Mutating a nanobody against ribosomal protein eL30

The target is the eukaryotic large ribosomal subunit protein eL30: MVATKKTKKSLESINSRLQLVMKSGKYVLGYKQTLKMIRHGKVKLVILANNCPALRKSEVEYYAMLAKTGVHHYSGNNIELGTACGKYYRVCTLAIIDPGDSDIIRNMPEQTGEK

The starting nanobody, numbered sequentially along its chain, is: QVQLVESGGGLVQPGGSLRLSCAASGSSFDYRINGWYRQAPGKQRELVAHIFNGIVKKYADSVKGRFTISRDNAKNTVYLQMNSLKPEDTAVYYCNEIDYKEVGGIYWYNPADQSWGQGTQVTVSS

All structures and binding effects described here are predicted by computation, and none has been measured.

1. Y31I in CDR1 and V103A in CDR3 together rank far lower than the starting design. Binder Y31 hydrogen-bonds to target K57 and lies against K57 and E61, while binder V103 rests on target N107 and P109. Isoleucine has neither the ring nor the hydroxyl of tyrosine, and alanine offers less surface than valine. Either loss could matter, but the variant cannot be placed reliably on the target, and the trial does not separate them.

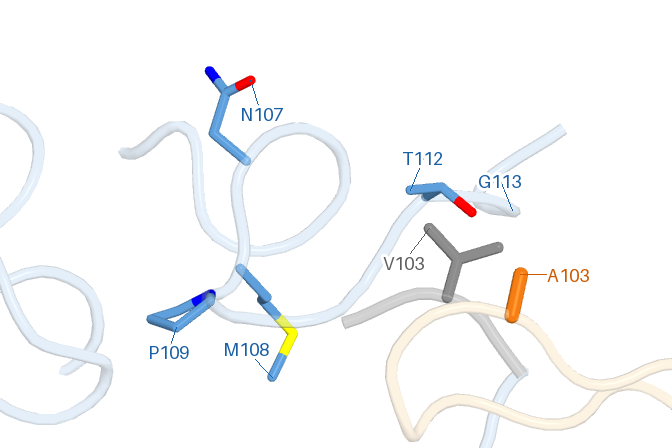
V103A near target N107, M108 and P109, with the old side chain in gray, the new one in orange and target residues in blue. Here and below, any dashes link polar atoms that lie close in one sampled model; some don't hold up in repeat predictions, and the text doesn't count them.

2. G105P and W108F, both in CDR3, rank lower than the start. The backbone of binder G105 hydrogen-bonds to target H72, and binder W108 spreads over target T69, G70, M108 and P109. Proline restricts the backbone and lacks an amide hydrogen, and phenylalanine covers less area than tryptophan. Both are plausible costs, though the modelled complex is too uncertain to show either.

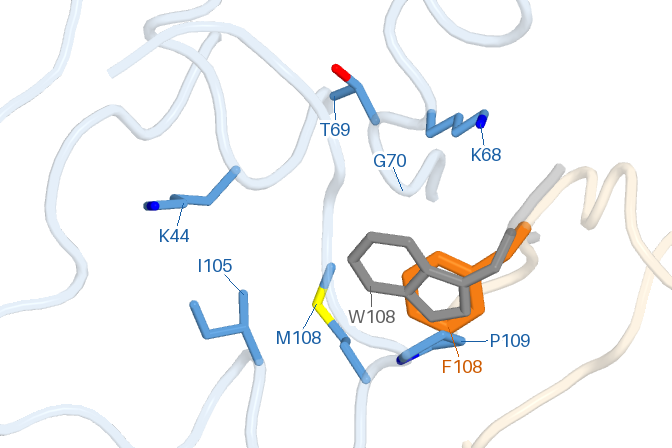
W108F with target T69, G70, I105, M108 and P109.

3. K101W, alone in CDR3, ranks far lower. The original lysine leans on target P109, and with tryptophan there the nanobody has no dependable docking position. An aromatic ring can stack well on proline, but this site may lack room for a rigid indole where a flexible lysine fits.

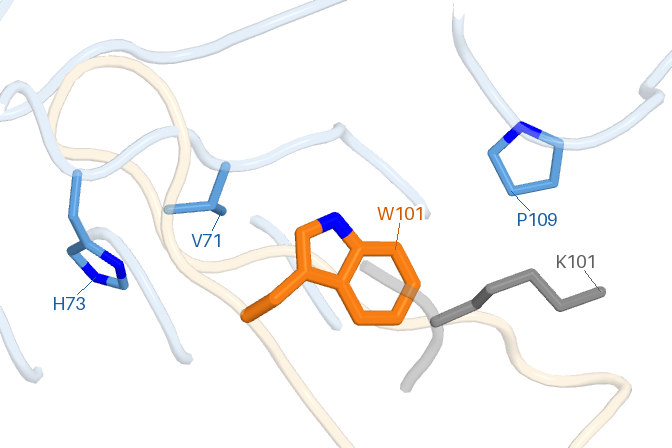
K101W laid onto the earlier design's pose, with target V71, H73 and P109.

4. With F52L in CDR2, the design ranks lower. Binder F52 lies against E61 on a target helix, and leucine touches both E61 and Y62. Binder I55 also gains a contact with target L55, but binder Y31 loses its hydrogen bond to target K57, and binder K57 no longer presses against target S58. The branched side chain seems to seat the neighboring residues less well than the flat ring does.

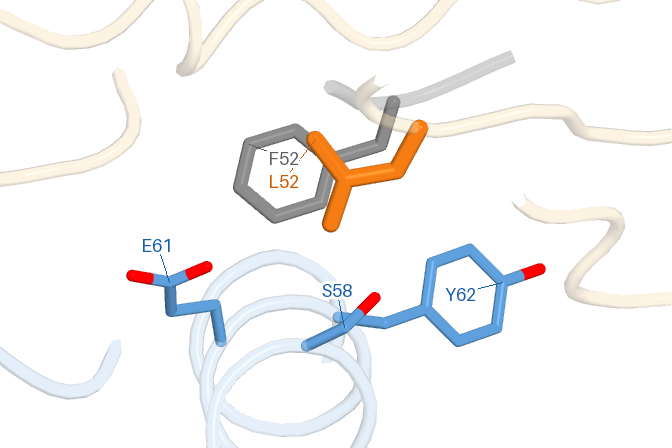
F52L beside target S58, E61 and Y62.

5. Y31E in CDR1 ranks lower, leaving the start as the best design so far. Glutamate could in principle pair with target K57, but the tyrosine it replaces also lies against target E61, which would repel it. That repulsion or the missing ring may be responsible, although there is no trustworthy model of the complex to check against.

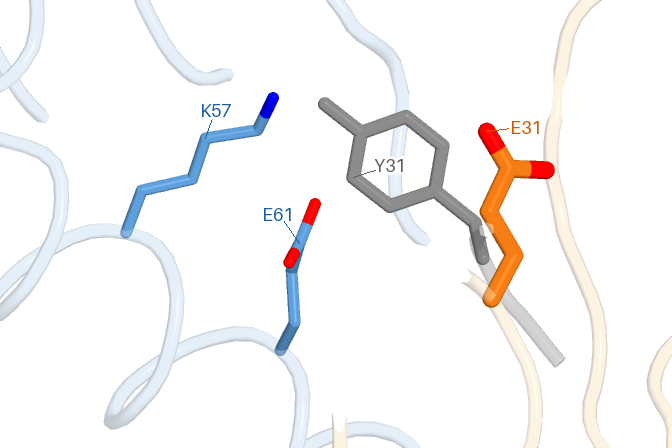
Y31E with target K57 and E61.

6. P111E in CDR3 ranks higher and becomes the best design so far. Proline simply touches target K68, whereas glutamate keeps that contact and adds a salt bridge, the likely source of the gain. The rest of the loop adjusts too. Binder I106 picks up target I105 and M108, while binder V103 leaves target N107 and binder W108 leaves target M108 and P109. E111 is carried forward.

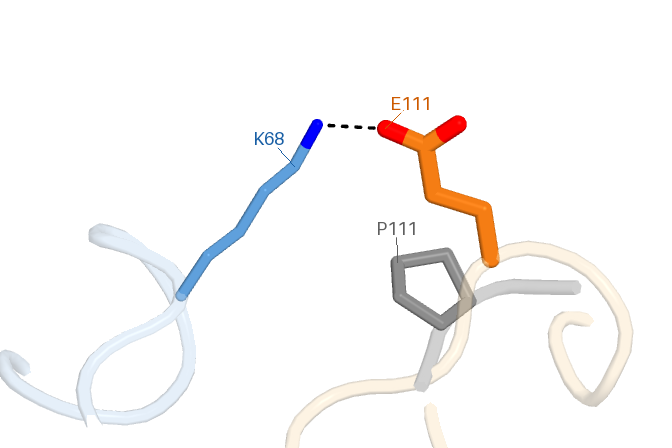
P111E beside target K68.

7. I33L in CDR1 ranks lower than the P111E design. In that design, binder I33 sits against Y62, M65 and L66, a hydrophobic patch on the target helix. Leucine keeps Y62 and M65 but misses L66, and binder I106 loses target I105. The two side chains are the same size, so the position of the branch probably matters for the fit.

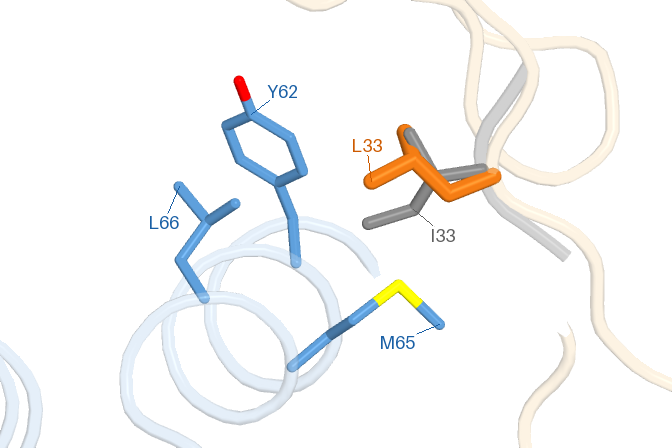
I33L with target Y62, M65 and L66.

8. Y109D in CDR3 sends the design far lower in rank. Binder Y109 rests against target K68, so an acid might seem a natural partner, yet no convincing complex emerges. The position also touches target M65 in the starting design, which suggests partly nonpolar surroundings where a short, charged side chain would be costly to strip of water.

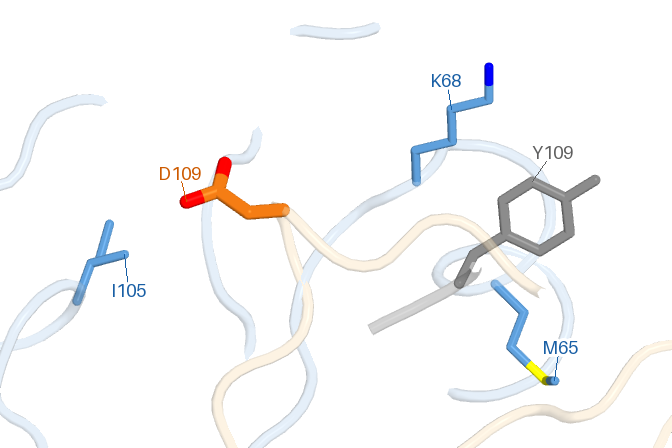
Y109D laid onto the earlier design's pose, with target M65, K68 and I105.

9. G105M in CDR3 ranks lower. The backbone hydrogen bond to target H72 survives, and methionine adds a side-chain contact with the same histidine, so the contacts do not explain the drop. The loop may prefer glycine's conformational freedom, which would also fit the result with proline in trial 2.

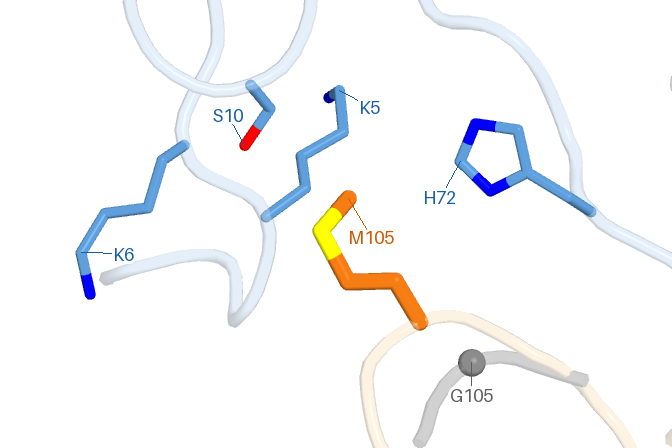
G105M with target H72, K5, K6 and S10.

10. K57H in CDR2 leaves the rank about the same and is not kept. Binder K57 hydrogen-bonds to target S58, lies against S58 and Y62, and forms a salt bridge with E59. Histidine preserves the hydrogen bond and the packing, but meets E59 without a salt bridge. Either that charge pair contributes little or the ring's contact makes up for it.

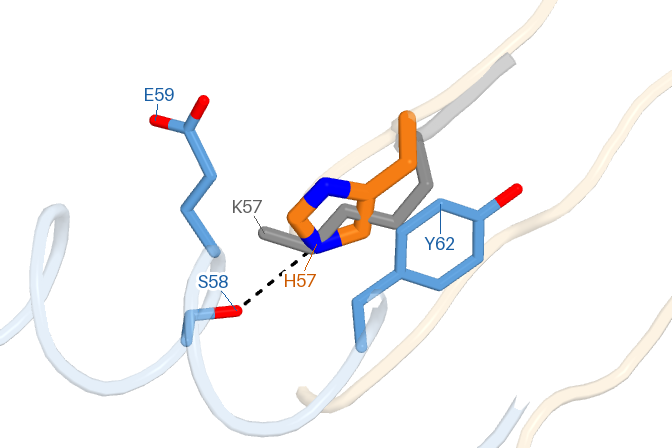
K57H beside target S58, E59 and Y62.

11. The CDR2 mutation F52K ranks far lower. In the best design so far, binder F52 covers target E61, Y62 and M65. Lysine might have paired with E61, but the variant finds no well-defined position on the target. Taken with F52L, this suggests that the site favors a broad nonpolar ring, even with an acidic residue alongside.

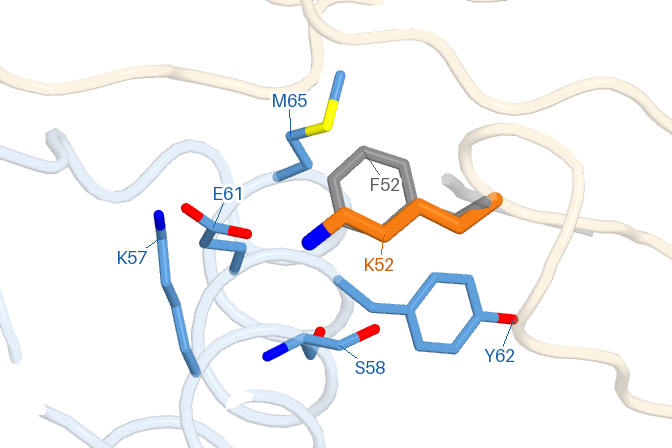
F52K laid onto the earlier design's pose, with target K57, S58, E61, Y62 and M65.

12. Combining I33L in CDR1 with F52R in CDR2 ranks far lower. The original side chains share target Y62 and M65, and the variant's placement is too uncertain to read new contacts. I33L already costs something alone, and arginine brings the same charge as the lysine of trial 11, so both may disturb the packing on this helix.

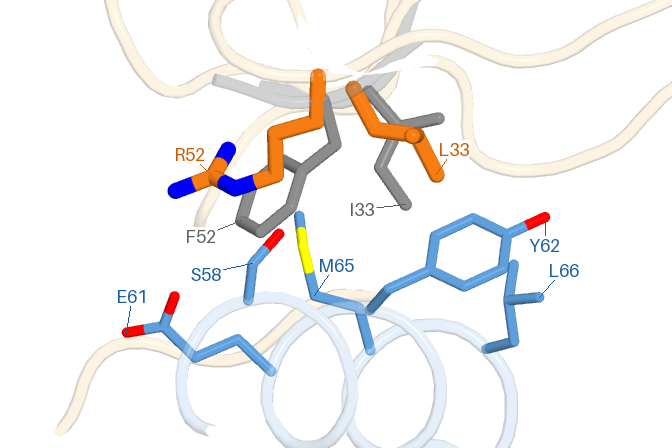
F52R and I33L laid onto the earlier design's pose, with target S58, E61, Y62, M65 and L66.

13. V56T in CDR2 with Y109P in CDR3 ranks higher, and both are carried forward. Binder V56 has no consistent contact with the target, whereas threonine, similar in shape but bearing a hydroxyl, hydrogen-bonds to target S58 and the backbone of E59 and touches Y62. The neighboring contacts shift as well. Binder K57 gives up target S58 and E59, binder K58 takes over the E59 salt bridge and meets Y62, and binder I55 reaches S58. In CDR3, the new proline keeps target K68 and adds M65, consistent with a site that suits a nonpolar ring. Either mutation, or both, could account for the gain.

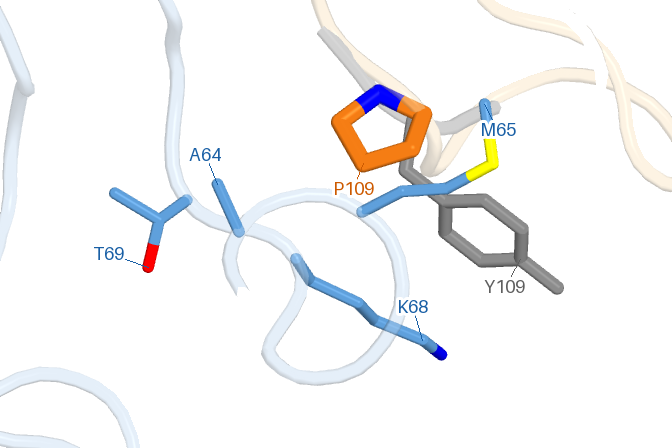
Y109P with target A64, M65, K68 and T69.

14. G104W and W108F in CDR3 rank far lower than the new best design so far. Binder G104 only grazes target M108 and Q111, and tryptophan there reaches target P109. Binder W108 spans target T69, G70 and I105, of which phenylalanine keeps only G70. Binder I106 also loses target I105, although binder F52 gains M65. The smaller ring appears in both this trial and trial 2, which makes it a suspect, but each time a glycine is replaced too.

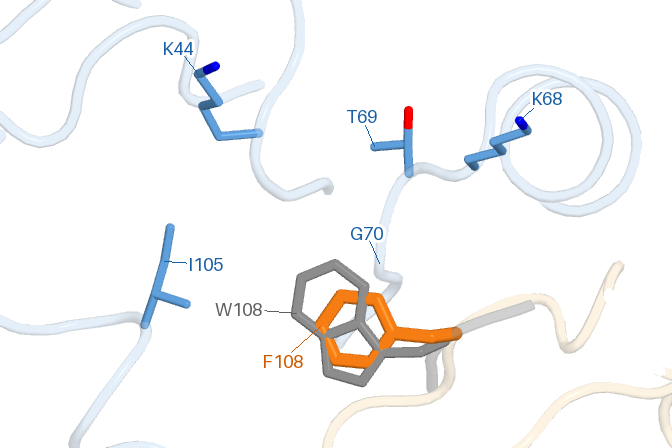
W108F with target K44, K68, T69, G70 and I105.

15. With N53Y in CDR2, the design ranks far lower. The asparagine lightly brushes target S58 and E61, and tyrosine instead lies against target K57. That exchange does not explain so large a fall, though the bulky ring may be hard to accommodate beside the helix.

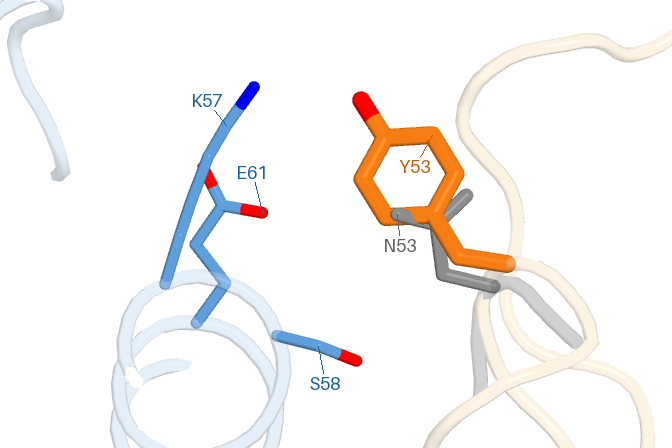
N53Y near target K57, S58 and E61.

16. R32S in CDR1 ranks far higher and is kept. Neither arginine nor serine makes a lasting contact with the target, so the effect is presumably indirect. Binder Y31 gains target M65, while binder I98 loses M65, binder Y100 loses a hydrogen bond to the backbone of target E61, and binder W108 loses target T69. These shifts hardly account for the size of the gain. Removing a long, charged side chain may let the loops settle more favorably, or may ease repulsion from a lysine-rich target.

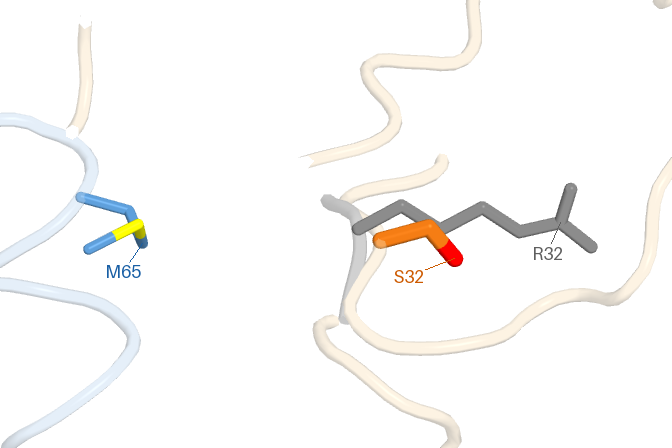
R32S with target M65.

17. T56Y in CDR2 ranks about level with the R32S design, so threonine stays. Threonine hydrogen-bonds to target S58 and the backbone of E59 and touches Y62. Tyrosine bonds to S58 through its backbone, adds a hydrogen bond to target Y63, and lies across S58, E59, Y62 and Y63. However, binder K58 loses its salt bridge with E59 and its packing against Y63. The larger side chain appears to displace a neighbor's contacts, for no net benefit.

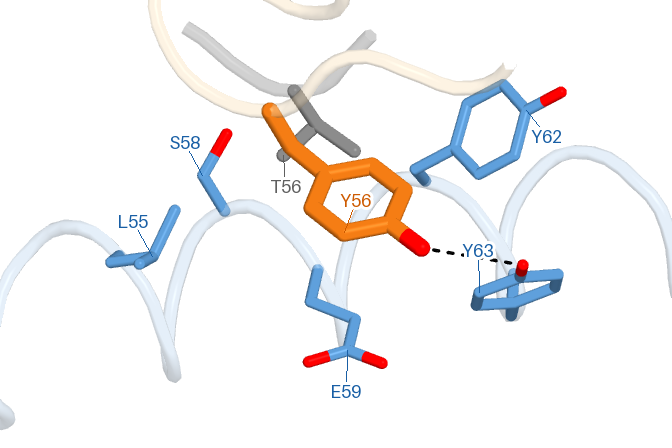
T56Y with target L55, S58, E59, Y62 and Y63.

The best design overall comes from trial 16 and carries R32S, V56T, Y109P and P111E. It ranks far higher than the start, and its interface is predicted with confidence.

Its sequence is: QVQLVESGGGLVQPGGSLRLSCAASGSSFDYSINGWYRQAPGKQRELVAHIFNGITKKYADSVKGRFTISRDNAKNTVYLQMNSLKPEDTAVYYCNEIDYKEVGGIYWPNEADQSWGQGTQVTVSS

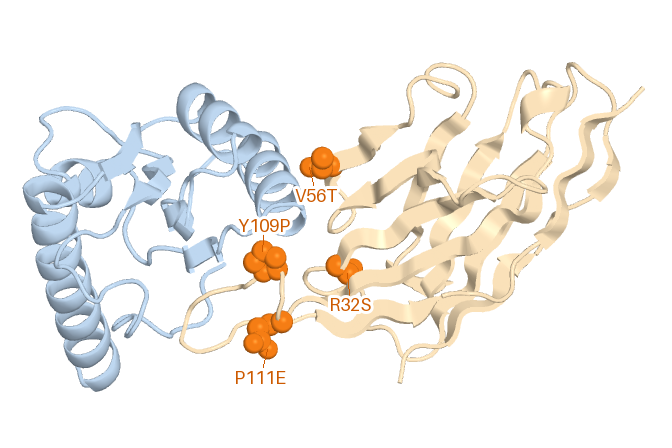
The whole final complex, with the target in pale blue, the binder in pale orange and the side chains that differ from the start as orange spheres.

The predictions favor a binder that covers the target helix around E61, Y62 and M65 with well-fitted, largely nonpolar side chains. That means tyrosine at binder position 31, isoleucine at 33 and phenylalanine at 52, with binder H50 hydrogen-bonding to Y62 and binder Y100 resting on M65. Toward target S58, E59 and Y63, the favored partners are polar: threonine at binder position 56, where tyrosine does about as well, and binder K58 opposite E59. At binder position 32, serine is strongly preferred to arginine, even though it makes no steady contact.

In CDR3, the favored design holds the target strand through backbone hydrogen bonds, from binder G105 to target H72 and from binder Y107 to target V71. Binder I106 and W108 supply hydrophobic bulk against target L45, G70, I105 and M108. Target K68 is best met by glutamate at binder position 111, with an uncharged ring such as proline at binder position 109.

The predictions argue against positive charge at binder position 52, acids at 31 or 109, leucine at 33 or 52, large aromatics at 53 or 101, and replacing G105. G104 and W108 are also best left alone, though that evidence comes only from paired mutations. A nearby opposite charge is not reason enough to add a charged residue: the one that improves predicted binding keeps an existing contact, while those that replace an aromatic ring all rank lower.